# Nanobody recognition of a VOC family protein

The target is a vicinal oxygen chelate (VOC) family protein from Actinomycetes.

Target sequence: MHRPTPHRRRLPGRRLVTIDLIVIHTNRLEECRAFYAGLGLDLVPEKHGTGPDHYAAVFADGGVLELYPATRRPETGYLRLGLTAPTHDAEGRTPGRYTLTDPDGRTVVLTVPEPGR

Starting nanobody: QVQLVESGGGLVQAGGSLRLSCAASGFTDSIIVSGWYRQAPGKEREFVAAITTRDGSAYYADSVKGRFTISRDNAKNTVYLQMNSLKPEDTAVYYCAVIARFSRSSGDPYDYWGQGTQVTVSS

The site comprises a target helix running from Glu30 to Leu39 and neighboring strands bearing Tyr98, Leu100 and Leu110. The nanobody, numbered sequentially along its chain, initially meets the helix mainly through its framework and CDR2, while CDR3 reaches the strands.

All structures here are computed, so every effect on binding is a prediction rather than a measurement. Each round modifies the baseline, the best design up to that point.

## Round 1: T52I

With T52I applied, predicted binding is enhanced. In CDR2, Thr52 lies against target Ala37 and Gly38, and isoleucine keeps the Ala37 contact. Both side chains branch at the β-carbon, but isoleucine lacks the hydroxyl, which probably suits this small, nonpolar patch. The mutation enters the baseline.

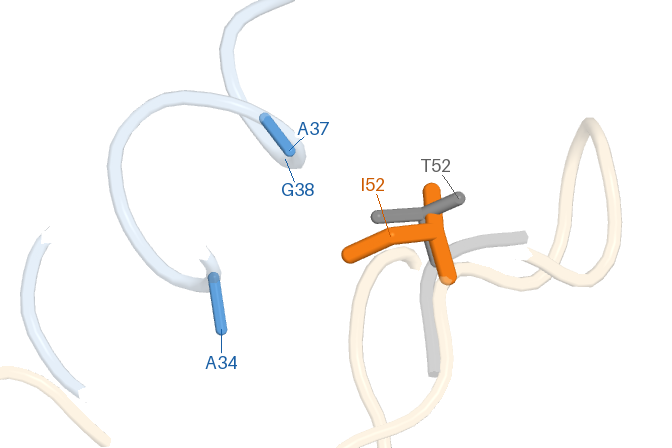
T52I beside target Ala34, Ala37 and Gly38, with the old side chain gray, the new one orange and target residues blue. The close-ups each come from a single predicted structure, whose polar contacts are dashed; only those that persist from model to model count as bonds in the text.

## Round 2: I52H

The I52H variant is predicted to associate far less readily than the baseline. The model no longer places the nanobody with confidence. A rigid, polar ring may fit poorly where isoleucine meets target Ala37, and Ile52 stays.

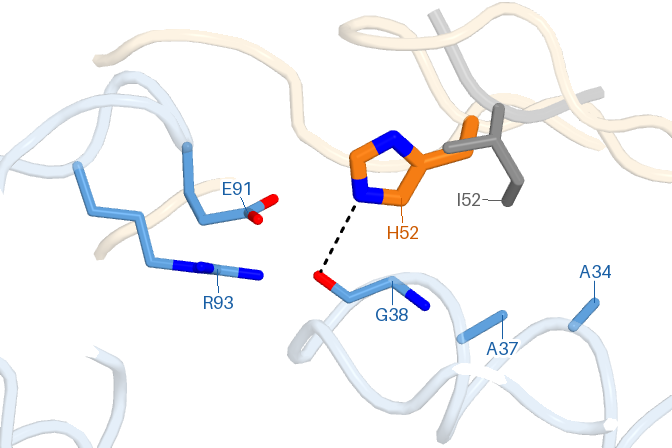
I52H near target Ala34, Ala37, Gly38 and Arg93.

## Round 3: R104S, D108S

Together, R104S and D108S strengthen modeled binding. These CDR3 positions only graze target Thr99 and Thr101, respectively, both before and after mutation. The contacts therefore explain little, and neither change can be credited alone. Both serines carry forward.

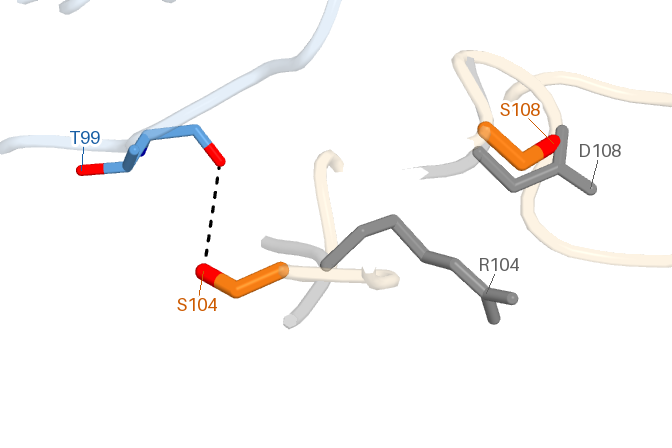
R104S and D108S, shown with target Thr99.

## Round 4: S30A, I52R, S103T

Expected affinity after S30A, I52R and S103T falls sharply, and no reliable pose emerges. In the baseline, the backbone of CDR1 Ser30 hydrogen-bonds to target Arg93, Ile52 covers Ala37 and Gly38, and CDR3 Ser103 brushes Thr99. A long, charged arginine on the nonpolar patch is a plausible cause, though not an isolated one. All three are discarded.

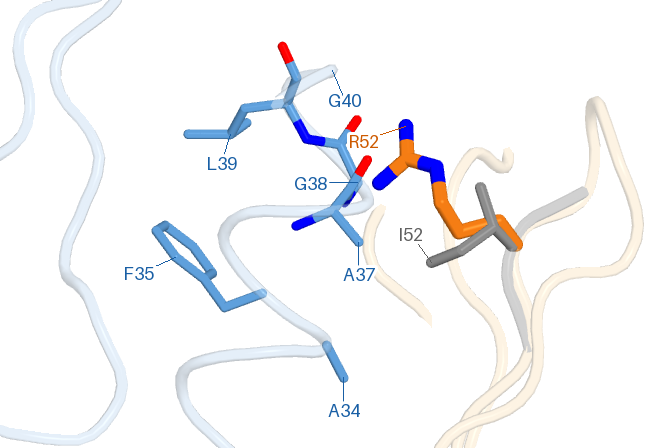
I52R laid onto the earlier pose, beside target Ala34, Ala37, Gly38 and Leu39.

## Round 5: I52N

With I52N applied, predicted binding is greatly reduced. Asparagine retains target Gly38 but gives up Ala37. Elsewhere, nanobody Ile32 loses target Gly38 and Arg93, and nanobody Pro109 loses target Phe35. Since asparagine is close to isoleucine in size, polarity and shape appear to matter as well as bulk. The baseline stands.

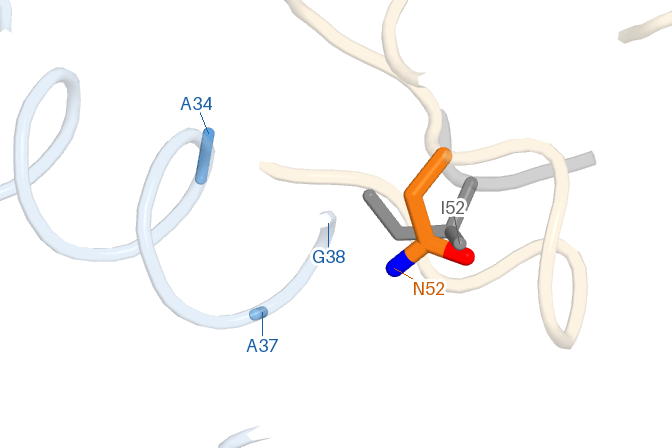
I52N beside target Ala34, Ala37 and Gly38.

## Round 6: I32A, F102T, S105H

The variant combining I32A, F102T and S105H is predicted to associate much less readily, and its placement is uncertain. In the baseline, CDR1 Ile32 rests against target Gly38 and Arg93. CDR3 Phe102 spans target Leu39, Arg93, Tyr98, Leu100 and Leu110, while Ser105 skims Thr101. Shrinking two hydrophobic side chains at once probably strips away too much packing. The set is dropped.

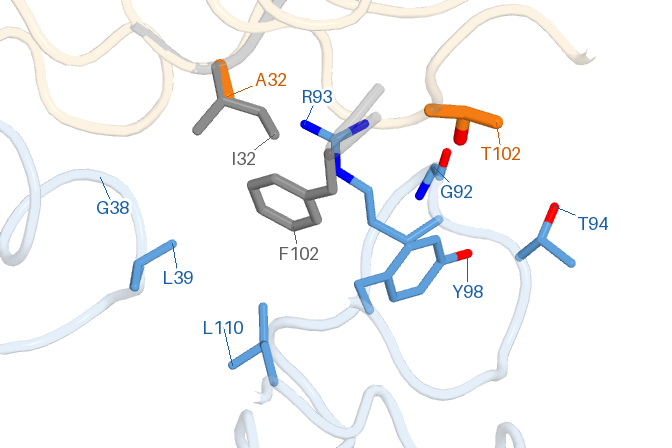
F102T and I32A laid onto the earlier pose, near target Gly38, Leu39, Arg93, Tyr98 and Leu110.

## Round 7: Y59Q, S108E, P109D

Y59Q, S108E and P109D weaken modeled binding severely, leaving no dependable pose. CDR2 Tyr59 normally lies along target Arg33, Ala34 and Ala37. In CDR3, Pro109 meets target Phe35, Asp102 and Pro103, and Ser108 grazes Thr101. Losing the aromatic ring could hurt, as could adding acids near target Asp102. None is kept.

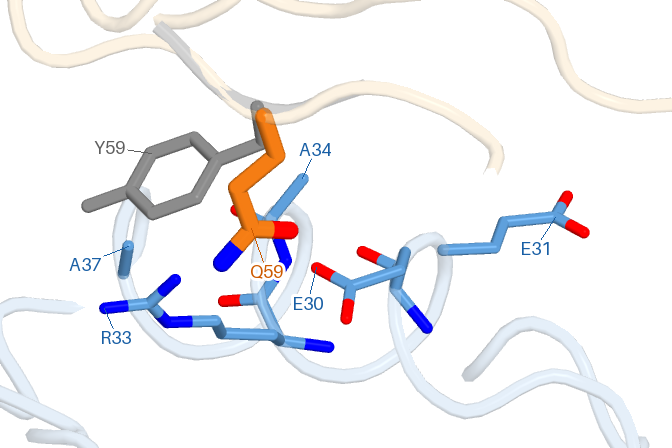
Y59Q laid onto the earlier pose, beside target Arg33, Ala34 and Ala37.

## Round 8: V33T, T53S, R101L

Expected affinity after V33T, T53S and R101L improves. In CDR3, Arg101 only brushes target Tyr98, whereas leucine nestles against Tyr98, Leu100 and Leu110. CDR1 position 33 stays in marginal contact with target Gly38, CDR2 position 53 makes no lasting contact either way, and nanobody Ile32 loses Gly38. The new hydrophobic packing is the likeliest explanation, although leucine is not tested alone. All three join the baseline.

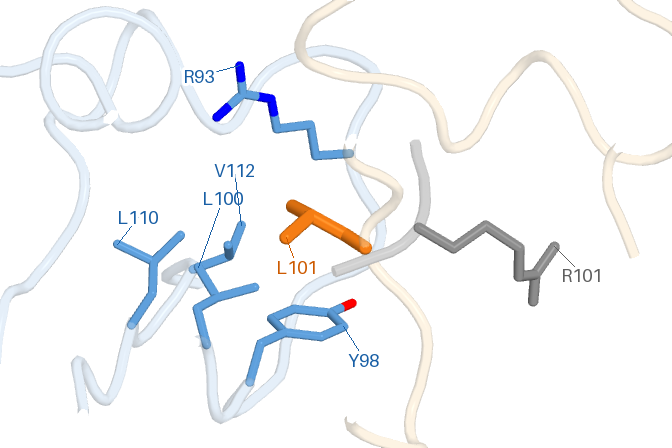
R101L among target Arg93, Tyr98, Leu100, Leu110 and Val112.

## Round 9: F102R

With F102R applied, predicted binding is roughly maintained. In this baseline Phe102 merely skims target Tyr98, and arginine does the same. Nanobody Leu101 now covers much of the surface that Phe102 occupied earlier, which may explain the tolerance. With no clear gain, phenylalanine remains.

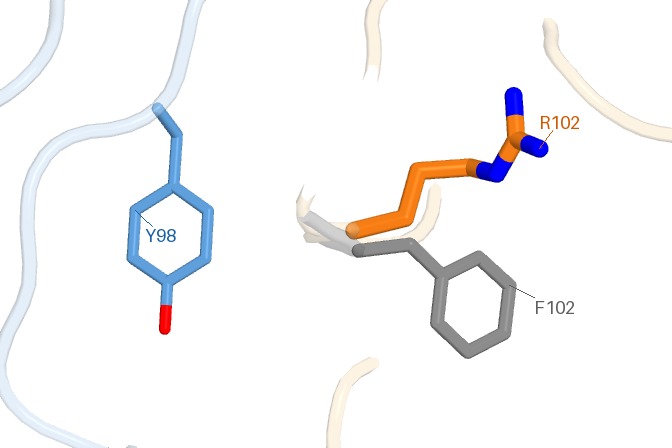
F102R beside target Tyr98.

## Round 10: I52F, R54L

The variant carrying I52F and R54L is predicted to associate far less readily, with no trustworthy pose. Phenylalanine may be too bulky for the spot Ile52 fills over target Ala37 and Gly38. Leucine cannot reproduce the salt bridge from CDR2 Arg54 to target Asp89. This round cannot separate the two effects, and both mutations are dropped.

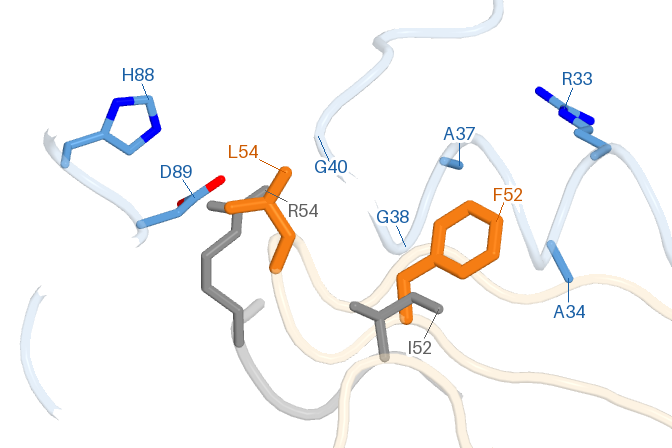
R54L and I52F, shown with target Ala37, Gly38, His88 and Asp89.

## Round 11: L101D

L101D weakens modeled binding drastically, and the complex cannot be placed reliably. Aspartate puts a charge where leucine meets target Tyr98, Leu100 and Leu110. The original arginine is charged too, but its long, flexible chain can presumably reach solvent, as a short carboxylate side chain cannot. Leu101 stays.

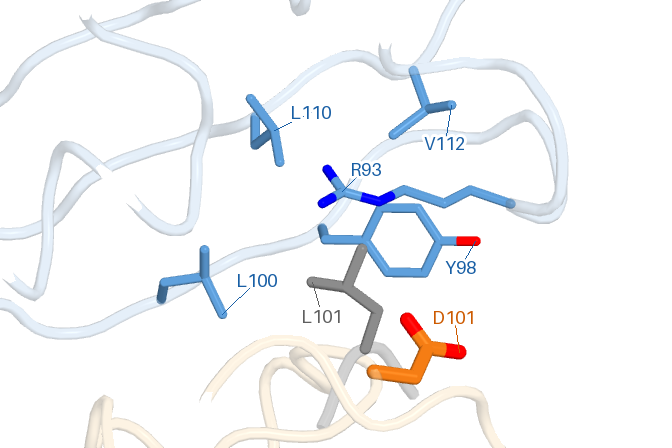
L101D laid onto the earlier pose, among target Tyr98, Leu100 and Leu110.

## Round 12: L101W

Expected affinity after L101W is much lower. The pose shifts, and tryptophan only grazes target Arg93 instead of engaging Tyr98, Leu100 and Leu110. Nanobody Ile99 also loses target Phe35. Hydrophobicity alone seems insufficient, as the broad indole probably does not fit. The baseline is unchanged.

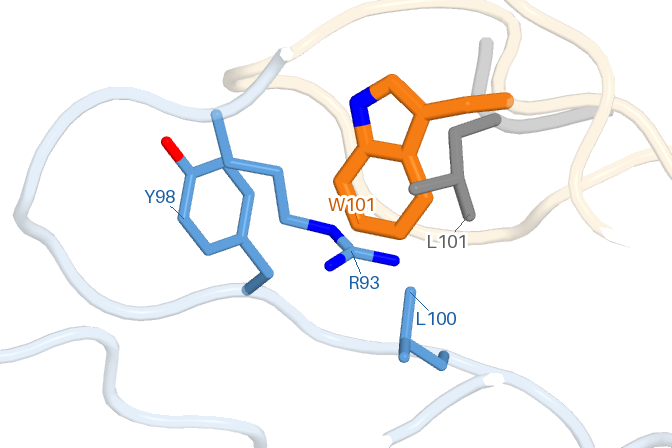
L101W near target Arg93, Tyr98 and Leu100, with the old binder laid onto the new pose.

## Round 13: R54G

With R54G applied, predicted binding is about the same. Glycine makes no persistent contact, giving up both the packing and the salt bridge with target Asp89. Arg54 also lies near the like-charged target Arg93, so attraction and repulsion may largely cancel. This points toward Phe52 as the problem in round 10, without proving it. Arg54 is retained.

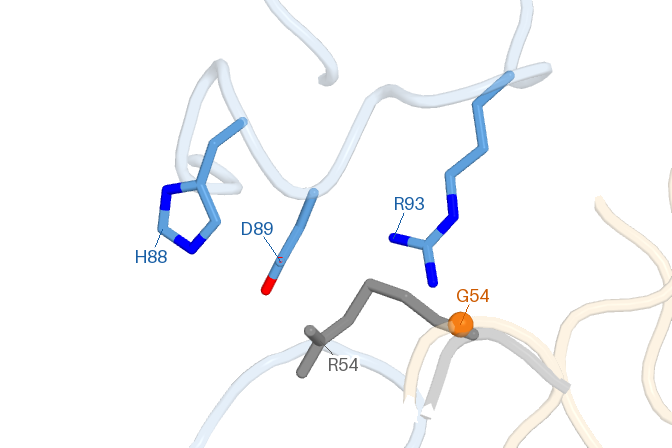
R54G near target His88, Asp89 and Arg93.

## Round 14: I32A

The I32A variant is predicted to associate less readily than the baseline. Ile32 leans against target Arg93, whereas alanine holds no stable contact. The longer side chain probably supplies useful packing against the arginine's aliphatic stem, and it stays.

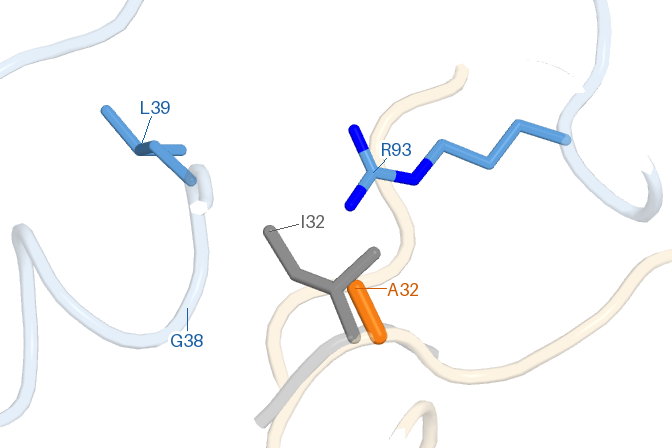
I32A near target Gly38, Leu39 and Arg93.

## Round 15: Y59L, G107L, P109I

Y59L, G107L and P109I weaken modeled binding greatly, and the pose becomes uncertain. They replace the Tyr59 ring over target Arg33, Ala34 and Ala37, a glycine that brushes Thr101, and the proline against Asp102 and Pro103. Glycine and proline may also set the shape of CDR3, but no single cause is isolated. All three are discarded.

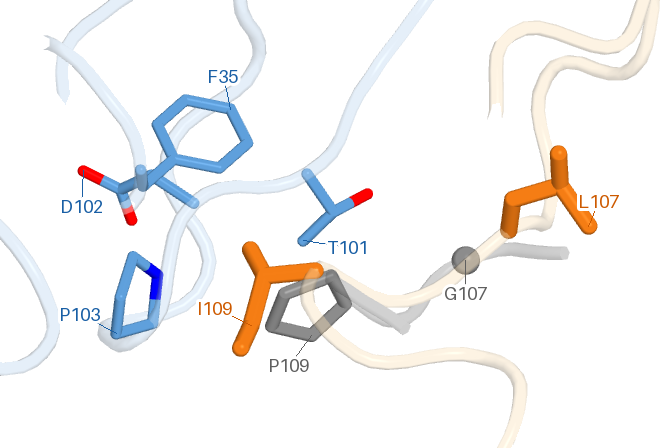
P109I and G107L near target Phe35, Thr101, Asp102 and Pro103.

## Round 16: A50R

Expected affinity after A50R drops steeply, and the model finds no convincing pose. CDR2 Ala50 makes only glancing contact with target Ala34, yet there is probably too little room between them for a long, charged side chain. Alanine stays.

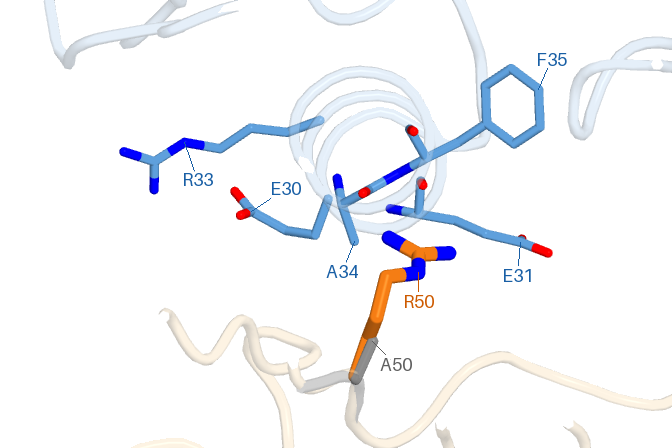
A50R laid onto the earlier pose, beside target Glu30, Glu31, Arg33, Ala34 and Phe35.

## What the target wants from a binder

The best design is the baseline from round 8, carrying V33T, T52I, T53S, R101L, R104S and D108S. Its modeled interface is confident, and its predicted binding is far better than that of the starting nanobody.

Final nanobody: QVQLVESGGGLVQAGGSLRLSCAASGFTDSIITSGWYRQAPGKEREFVAAIISRDGSAYYADSVKGRFTISRDNAKNTVYLQMNSLKPEDTAVYYCAVIALFSSSSGSPYDYWGQGTQVTVSS

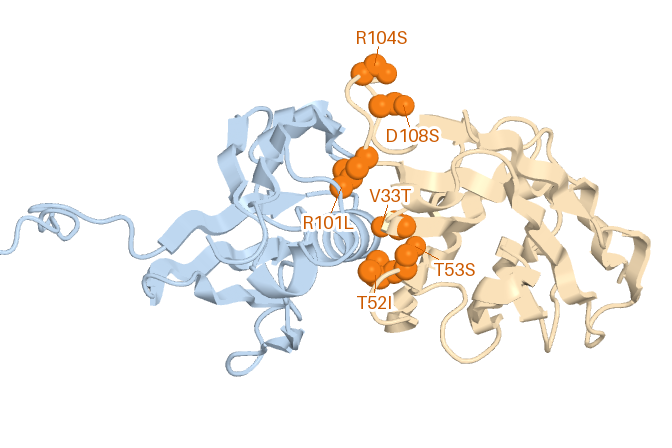
The final complex, with the target pale blue, the nanobody pale orange and side chains that differ from the start as orange spheres.

The predictions favor medium-sized aliphatic side chains at three nanobody positions: Ile52 over target Ala37 and Gly38, Leu101 against Tyr98, Leu100 and Leu110, and Ile32 against Arg93. They also favor a small residue at position 50. Tyr59 along the target helix and Pro109 against target Asp102 and Pro103 appear worth preserving, although both are changed only in combinations.

Other contacts persist without being tested by mutation. Nanobody Tyr37 hydrogen-bonds to target Glu31, Lys65 forms a salt bridge with Glu30, Phe47 lies against the helix, and Ile99 meets Phe35. Nanobody positions 54 and 102 each tolerate a very different residue in the final background.

The predictions argue against histidine or asparagine at nanobody position 52, and probably larger residues there too. They also disfavor aspartate or tryptophan at 101, arginine at 50, and trimming Ile32 to alanine.